# Interface changes in a nanobody against a bacterial zinc ribbon domain-containing protein

Target sequence: MGRKCQSCGMPLAKDENGGGSNKDGSTSTLYCSLCYQNGVFLHPDFSAKDMQDYCVEQLTKRGMPRFMAWIFTRGIPSLDRWKIAES

Starting nanobody (VHH): QVQLVESGGGLVQPRGSLRLSCAASGFTFRYYIMSWYRQAPGKEREMVSTILTDGITTNYSDSVKGRFTISRDNAKNTVYLHMNSLKPEDTAVYYCNARGFLGNPWGQGTQVTVSS

Folding the sequences together gives this model.
Amino acid sequence: MGRKCQSCGMPLAKDENGGGSNKDGSTSTLYCSLCYQNGVFLHPDFSAKDMQDYCVEQLTKRGMPRFMAWIFTRGIPSLDRWKIAES
Amino acid sequence: QVQLVESGGGLVQPRGSLRLSCAASGFTFRYYIMSWYRQAPGKEREMVSTILTDGITTNYSDSVKGRFTISRDNAKNTVYLHMNSLKPEDTAVYYCNARGFLGNPWGQGTQVTVSS
């Protein structure tokens, strides 16, 4: 459903801010506000696996069964943040 | 059981130095952005400094910039605030906080008093 954050996979429609912020103050069309502010990633040292594990932890704290949280996070390594910038 | 325990506060003379520590447990520390806040008597709690998960990217309020340094040690689950050139207006209870944490995110704090 719509675009998703290219860092964590959260639907951008679910972001209270409609997206993260770029350095010039505009709203990002690629990254959510939980991942990206003022043109920088808030978890700059994460690997894709770290992001997966972090998101599983956050989703389960909000009541999602762990196996569902695991399923929802399998696509994270394919997101734009994790593919091109690191090659 | 999530815990944040601040320590290292005390009475210090103007222009003195002090190092605060915050020991964390009960969560995966290296995943969380860590911050120091402070609250002076009769005032609202205010942000002092923030450090991102990389241990390198930091931010400071204007009132402490150039005088305070935040750091973290992910192996020890600890965040630090090194305070230099202390002023009486730095007198407050100092708290650490983990961004994204739910529940009871504040410890008891540690008192810093700078004599006038």

Numbering is sequential along each chain and follows no antibody scheme. The target site combines loop residues, including L34, Q37 and L42 through F46, with a helical surface running from D50 to R62. The starting binder meets it mainly through CDR1 and CDR2.

All structures and binding outcomes here come from prediction, not measurement. Each design alters the working design, meaning the best so far.

## Y to K at position 32, G to E at position 100

Binder Y32 hydrogen-bonds to target E57 and Q58, and binder G100 grazes target Q58. With both positions charged, the design ranks far lower and is dropped. It has no reliable modelled placement, so neither change can be singled out.

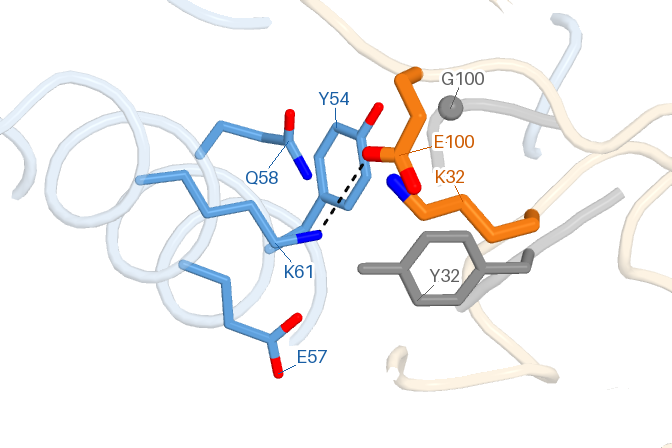
Y to K at 32 and G to E at 100 near target E57 and Q58, with old side chains gray, new ones orange and target residues blue. Dashes in these pictures mark polar contacts in a single prediction; the discussion ignores those that don't recur across predictions.

## Y to F at position 32, D to E at position 54

Binder Y32 gives up the hydroxyl available to target E57 and Q58, while binder D54, resting against target P44 and D45, lengthens. The pair is predicted to be neutral and is not kept. Binder F32 lies against target Y54, and E54 keeps the old contacts. A new backbone hydrogen bond from binder T28 to target E57 may offset those lost.

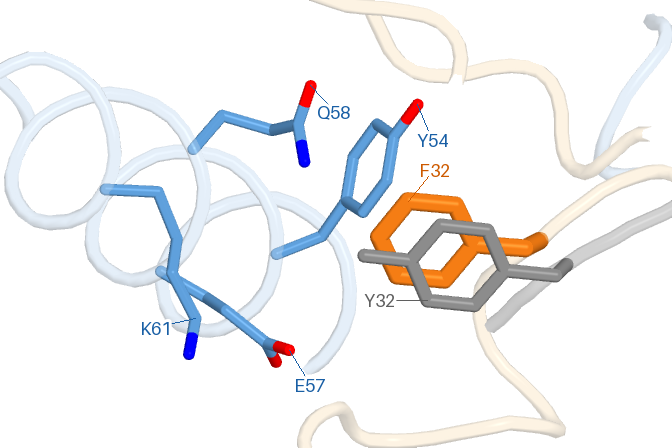
Y to F at 32, beside target Y54, E57 and Q58.

## R to H at position 30, T to F at position 53

Binder R30 forms a salt bridge with target D50. Binder T53 sits against target H43 and F46 and hydrogen-bonds to D45. Replacing both gives a much poorer predicted binder, which is discarded. Its position is uncertain, but histidine probably weakens the charge pairing, and phenylalanine may crowd the target loop.

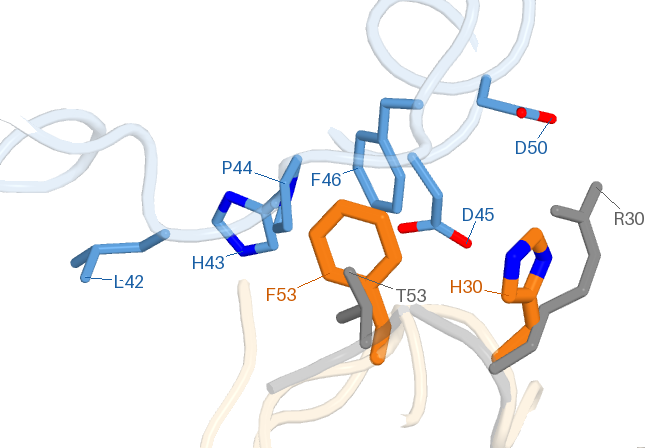
R to H at 30 and T to F at 53, overlaid on the earlier pose near target H43, D45 and D50.

## T to R at position 53, G to M at position 100

Long side chains replace binder T53, at target H43, D45 and F46, and binder G100, just touching target Q58. This is predicted to be severely damaging and is rejected. No dependable complex emerges. Although arginine could pair with target D45, there may be too little room.

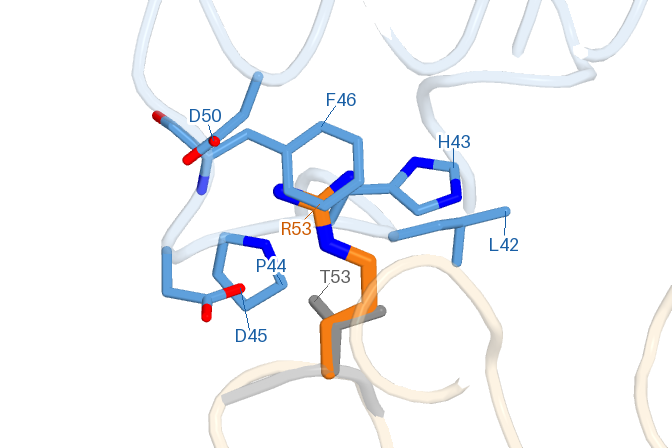
T to R at 53, overlaid on the earlier pose near target H43, D45 and F46.

## G to S at position 100, F to L at position 101

In CDR3, binder G100 grazes target Q58, and binder F101 has no consistent partner. The design ranks higher and becomes the working design. Serine lightly touches target L34, Y54 and Q58, and leucine brushes target K61. Such faint contacts explain little, though serine may steady the loop.

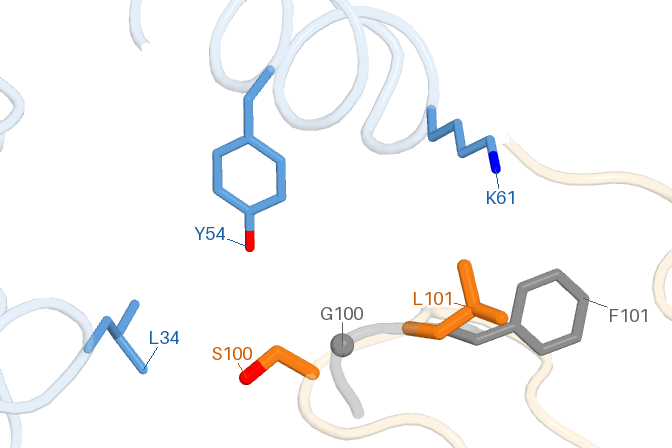
G to S at 100 and F to L at 101, with target L34, Y54 and K61.

## Y to F at position 32, D to E at position 54, alongside S100 and L101

Binder Y32 now rests on target Y54 while bonding to E57 and Q58; binder D54 still meets target P44 and D45. Here the pair ranks lower and is left out. Phenylalanine contacts target Y54 and Q58 without hydrogen bonds, and glutamate retains the loop contacts. No compensating bond appears this time, which may explain the difference.

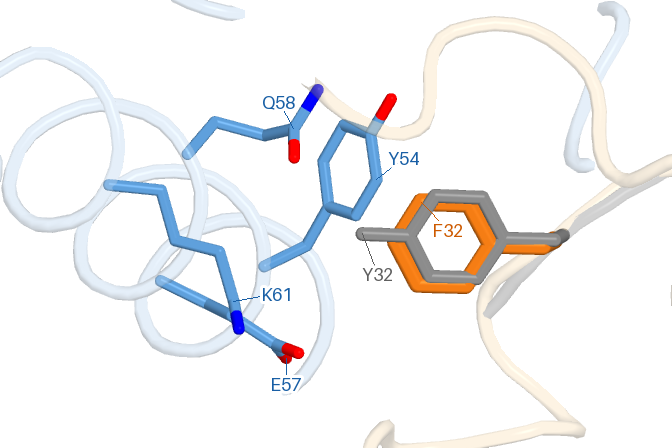
Y to F at 32, facing target Y54, E57 and Q58.

## L to D at position 52, T to P at position 53

Binder L52 covers target L42 and P44, next to where binder T53 meets target H43, D45 and F46. The changes are predicted to be strongly deleterious and are dropped. The binder cannot be placed with confidence. Aspartate likely suits this nonpolar patch poorly, and proline may distort CDR2.

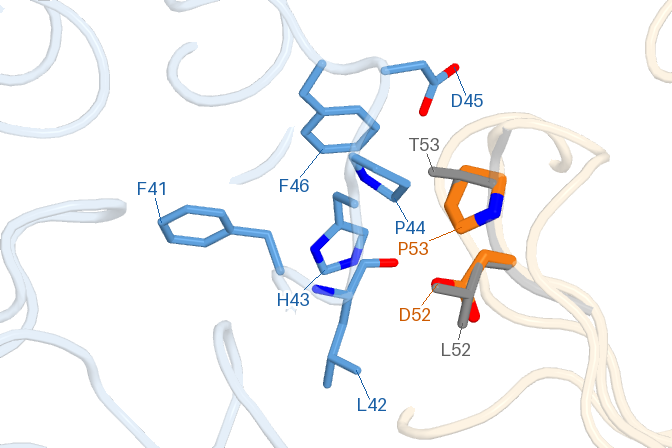
L to D at 52 and T to P at 53, overlaid on the earlier pose along target F41 through F46.

## R to K at position 99, S to N at position 100

Binder R99 skims target Q37 and L42, while binder S100 skims target L34, Y54 and Q58. The ranking is about level, so the working design stands. Lysine keeps slight contact with target L42, and binder N100 makes a backbone hydrogen bond to target Q58. Both changes preserve general character, which may be why little shifts.

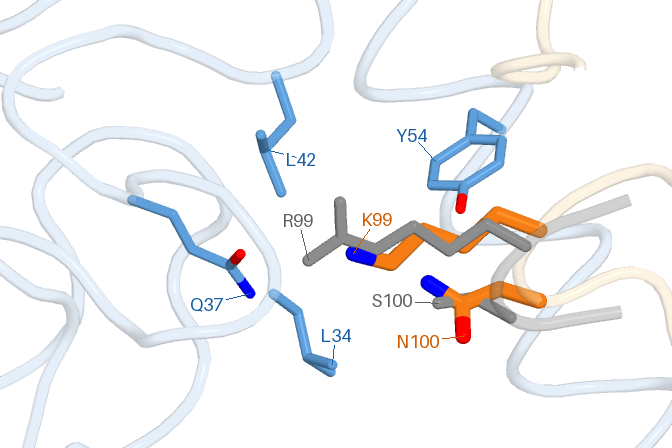
R to K at 99 and S to N at 100, near target L34, Q37 and L42.

## Y to D at position 31, D to S at position 54

Binder Y31 nestles against target F46, D53 and Y54, and binder D54 against target P44 and D45. This design ranks far lower and is set aside. Its modelled arrangement is unreliable, but trading a ring for a negative charge near target D53 is a plausible cause.

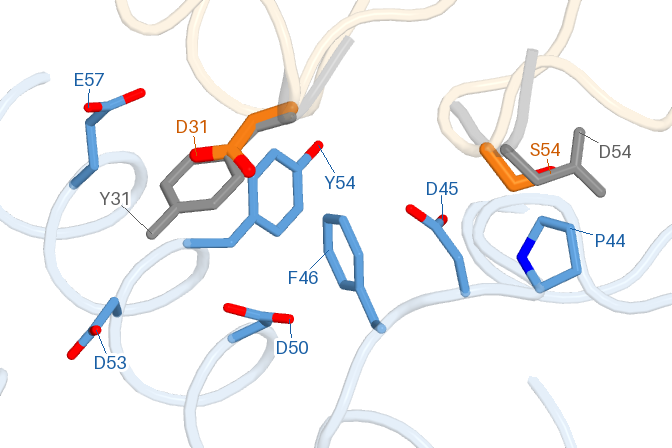
Y to D at 31 and D to S at 54, overlaid on the earlier pose near target D45, F46 and Y54.

## R to N at position 30, T to S at position 53

Binder R30 pairs with target D50, and binder T53 fits against target H43, D45 and F46. Shortening both is predicted to be very damaging, and neither change is kept. No trustworthy placement results. The lost salt bridge, the missing threonine methyl group or both could be responsible.

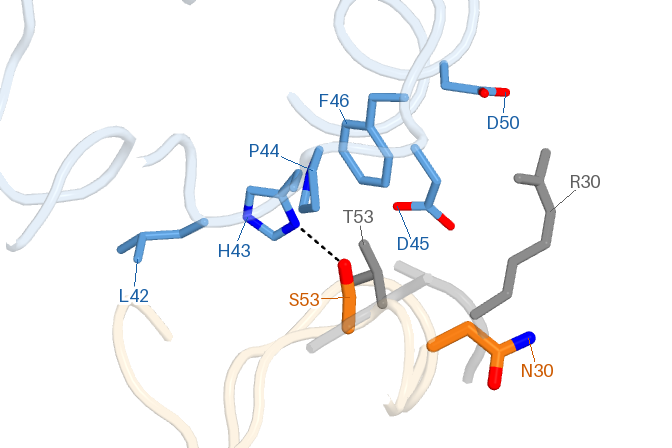
R to N at 30 and T to S at 53, with target D45, F46 and D50.

## Y to F at position 31, I to A at position 33

Binder Y31 contacts target F46, D53 and Y54, while binder I33 leans on target L42. The result is a better predicted binder and the new working design. Phenylalanine keeps the ring's contacts, and alanine hardly reaches target L42.

Hydrogen bonds appear between the backbones of binder T53 and target L42, from the binder G26 backbone to target K61, and from binder S100 to the target L34 backbone. Binder Y32 loses its bond to target Q58. The smaller side chains may let the loops settle closer.

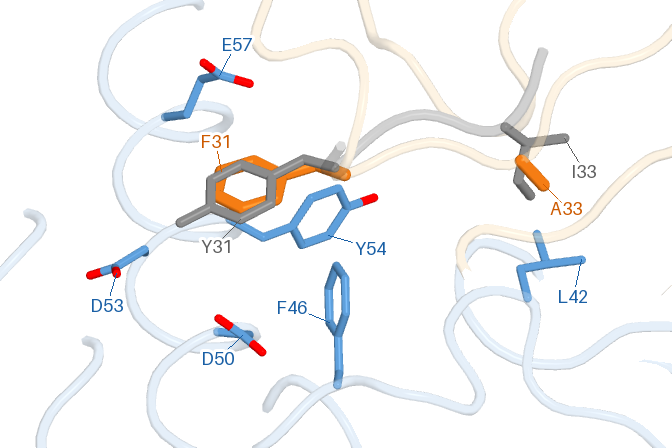
Y to F at 31 and I to A at 33, against target L42, F46 and Y54.

## F to Y at position 27, T to D at position 53

Binder F27 brushes target E57 and K61. Binder T53 bonds to target L42 and D45 and contacts H43 and F46. The design ranks far lower and is discarded. Its contacts are uncertain, though the new aspartate may repel target D45.

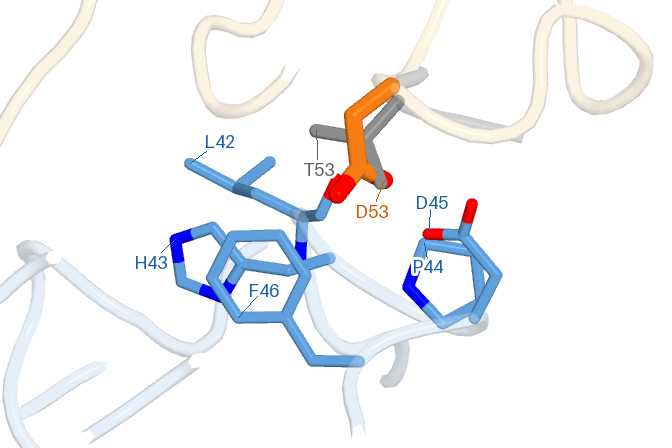
T to D at 53, overlaid on the earlier pose along target L42 through F46.

## G to D at position 26, F to V at position 31

The binder G26 backbone bonds to target K61, and binder F31 lies against target F46, D53 and Y54. Predicted to be highly deleterious, the pair is rejected. No convincing complex is modelled. Valine probably cannot fill the ring's space, and losing glycine may strain CDR1.

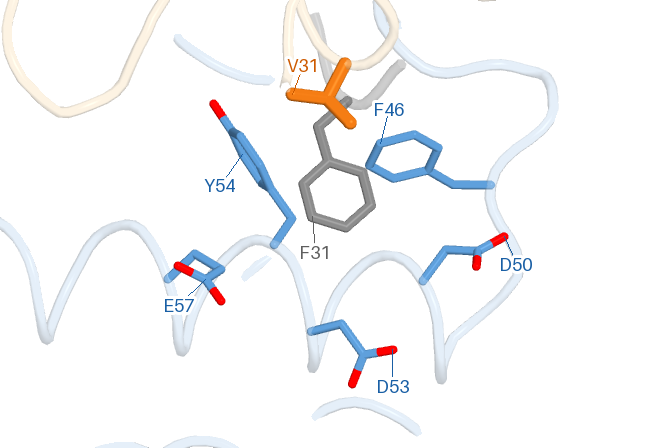
F to V at 31, beside target F46, D53 and Y54.

## G to N at position 26, Y to W at position 32

Binder G26 bonds to target K61, while binder Y32 touches target Y54 and bonds to E57. The design is a poorer predicted binder and is not adopted. Asparagine only grazes target K61; tryptophan contacts target Y54 and Q58 but lacks the E57 bond. Binder S100 loses its hydrogen bonds to target L34 and Q58, as does binder L102 to Q58, suggesting that the larger ring nudges CDR3.

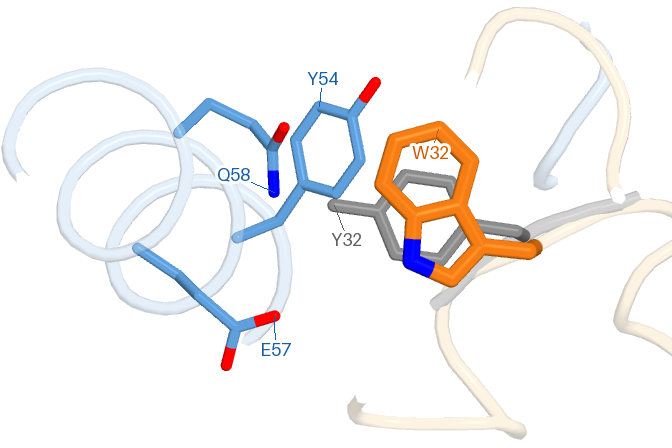
Y to W at 32, with target Y54, E57 and Q58.

## F to D at position 31, L to M at position 52

Binder F31 meets target F46, D53 and Y54, and binder L52 meets target L42 and P44. The design ranks far lower, so both residues stay. Its placement is unresolved. Methionine remains nonpolar, making the exchange of ring for charge the likelier cause.

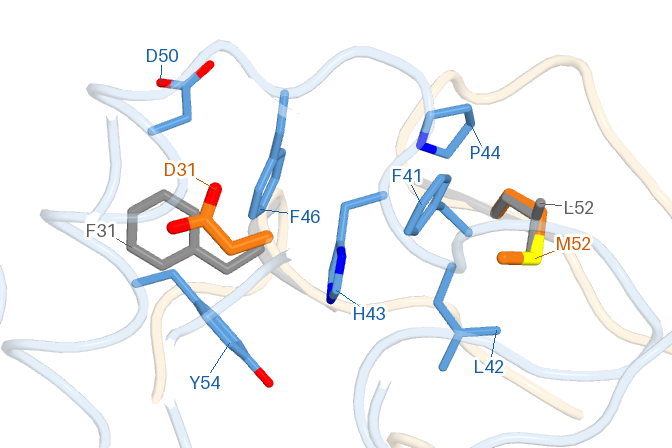
F to D at 31 and L to M at 52, overlaid on the earlier pose near target L42, F46 and Y54.

## T to S at position 28, L to A at position 102

Binder T28 bonds to target E57 through backbone and side chain. Binder L102 makes a backbone hydrogen bond to target Q58 and rests on R62. Trimming both is predicted to be tolerated, without gain, and the working design stands. These contacts all persist, apparently not needing the removed carbons.

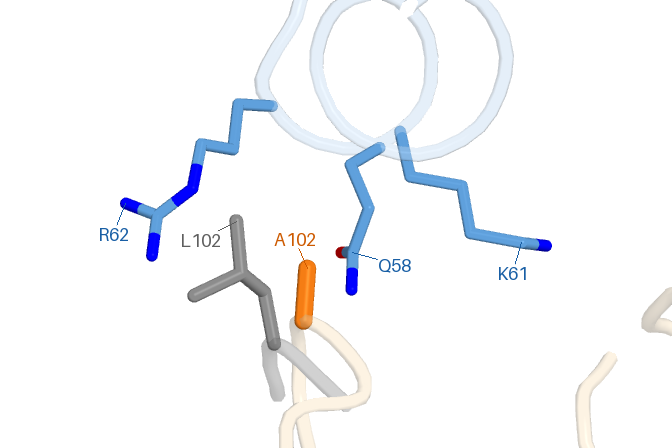
L to A at 102, near target Q58, K61 and R62.

## R to L at position 99, L to F at position 102

Binder R99 hydrogen-bonds to target Q37, and binder L102 engages target Q58 and R62. The pair is predicted to be beneficial and is kept. Binder L99 trades the hydrogen bond for packing against target L42, while binder F102 retains the earlier contacts and adds target K61. Broader nonpolar contact, including along the lysine and arginine stems, is a likely reason.

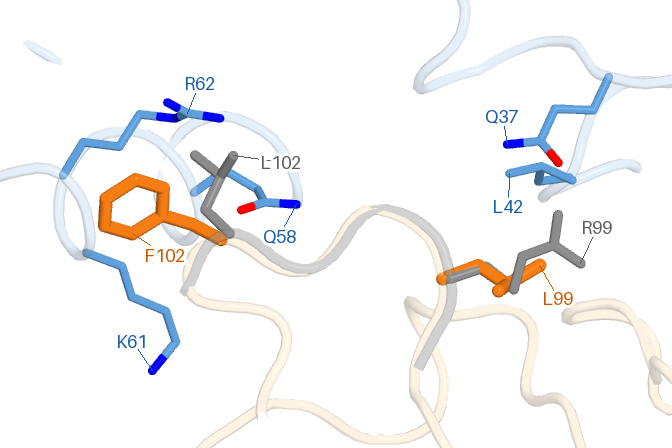
R to L at 99 and L to F at 102, with target L42, K61 and R62.

## The final design and what the target favors

The best design carries F31, A33, L99, S100, L101 and F102. It ranks far higher than the start, with a confidently predicted interface.

Final sequence: QVQLVESGGGLVQPRGSLRLSCAASGFTFRFYAMSWYRQAPGKEREMVSTILTDGITTNYSDSVKGRFTISRDNAKNTVYLHMNSLKPEDTAVYYCNALSLFGNPWGQGTQVTVSS

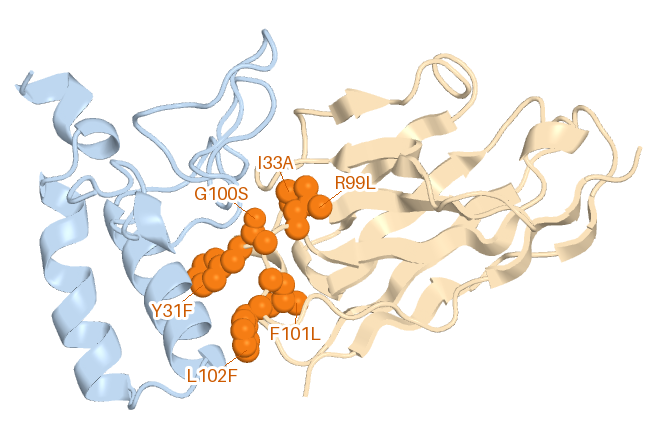
The whole final complex, with target pale blue, binder pale orange and side chains differing from the start as orange spheres.

Changes always come in pairs here, so individual preferences are inferred. In CDR1, the predictions favor an aromatic ring at 31 against target F46 and Y54, arginine at 30 for target D50, and hydroxyl groups at 28 and 32 for target E57. Glycine at 26 and alanine at 33 fit this arrangement.

In CDR2, they favor leucine at 52 over target L42 and P44, and threonine at 53; every design replacing that threonine ranks far lower. In CDR3, they favor a small polar residue at 100, with nonpolar side chains at 99 for target L42 and at 101 and 102 for the target K61 and R62 surface.

The predictions argue against introducing charge at binder positions 31, 32, 52 or 53, removing the ring at 31, or enlarging the one at 32.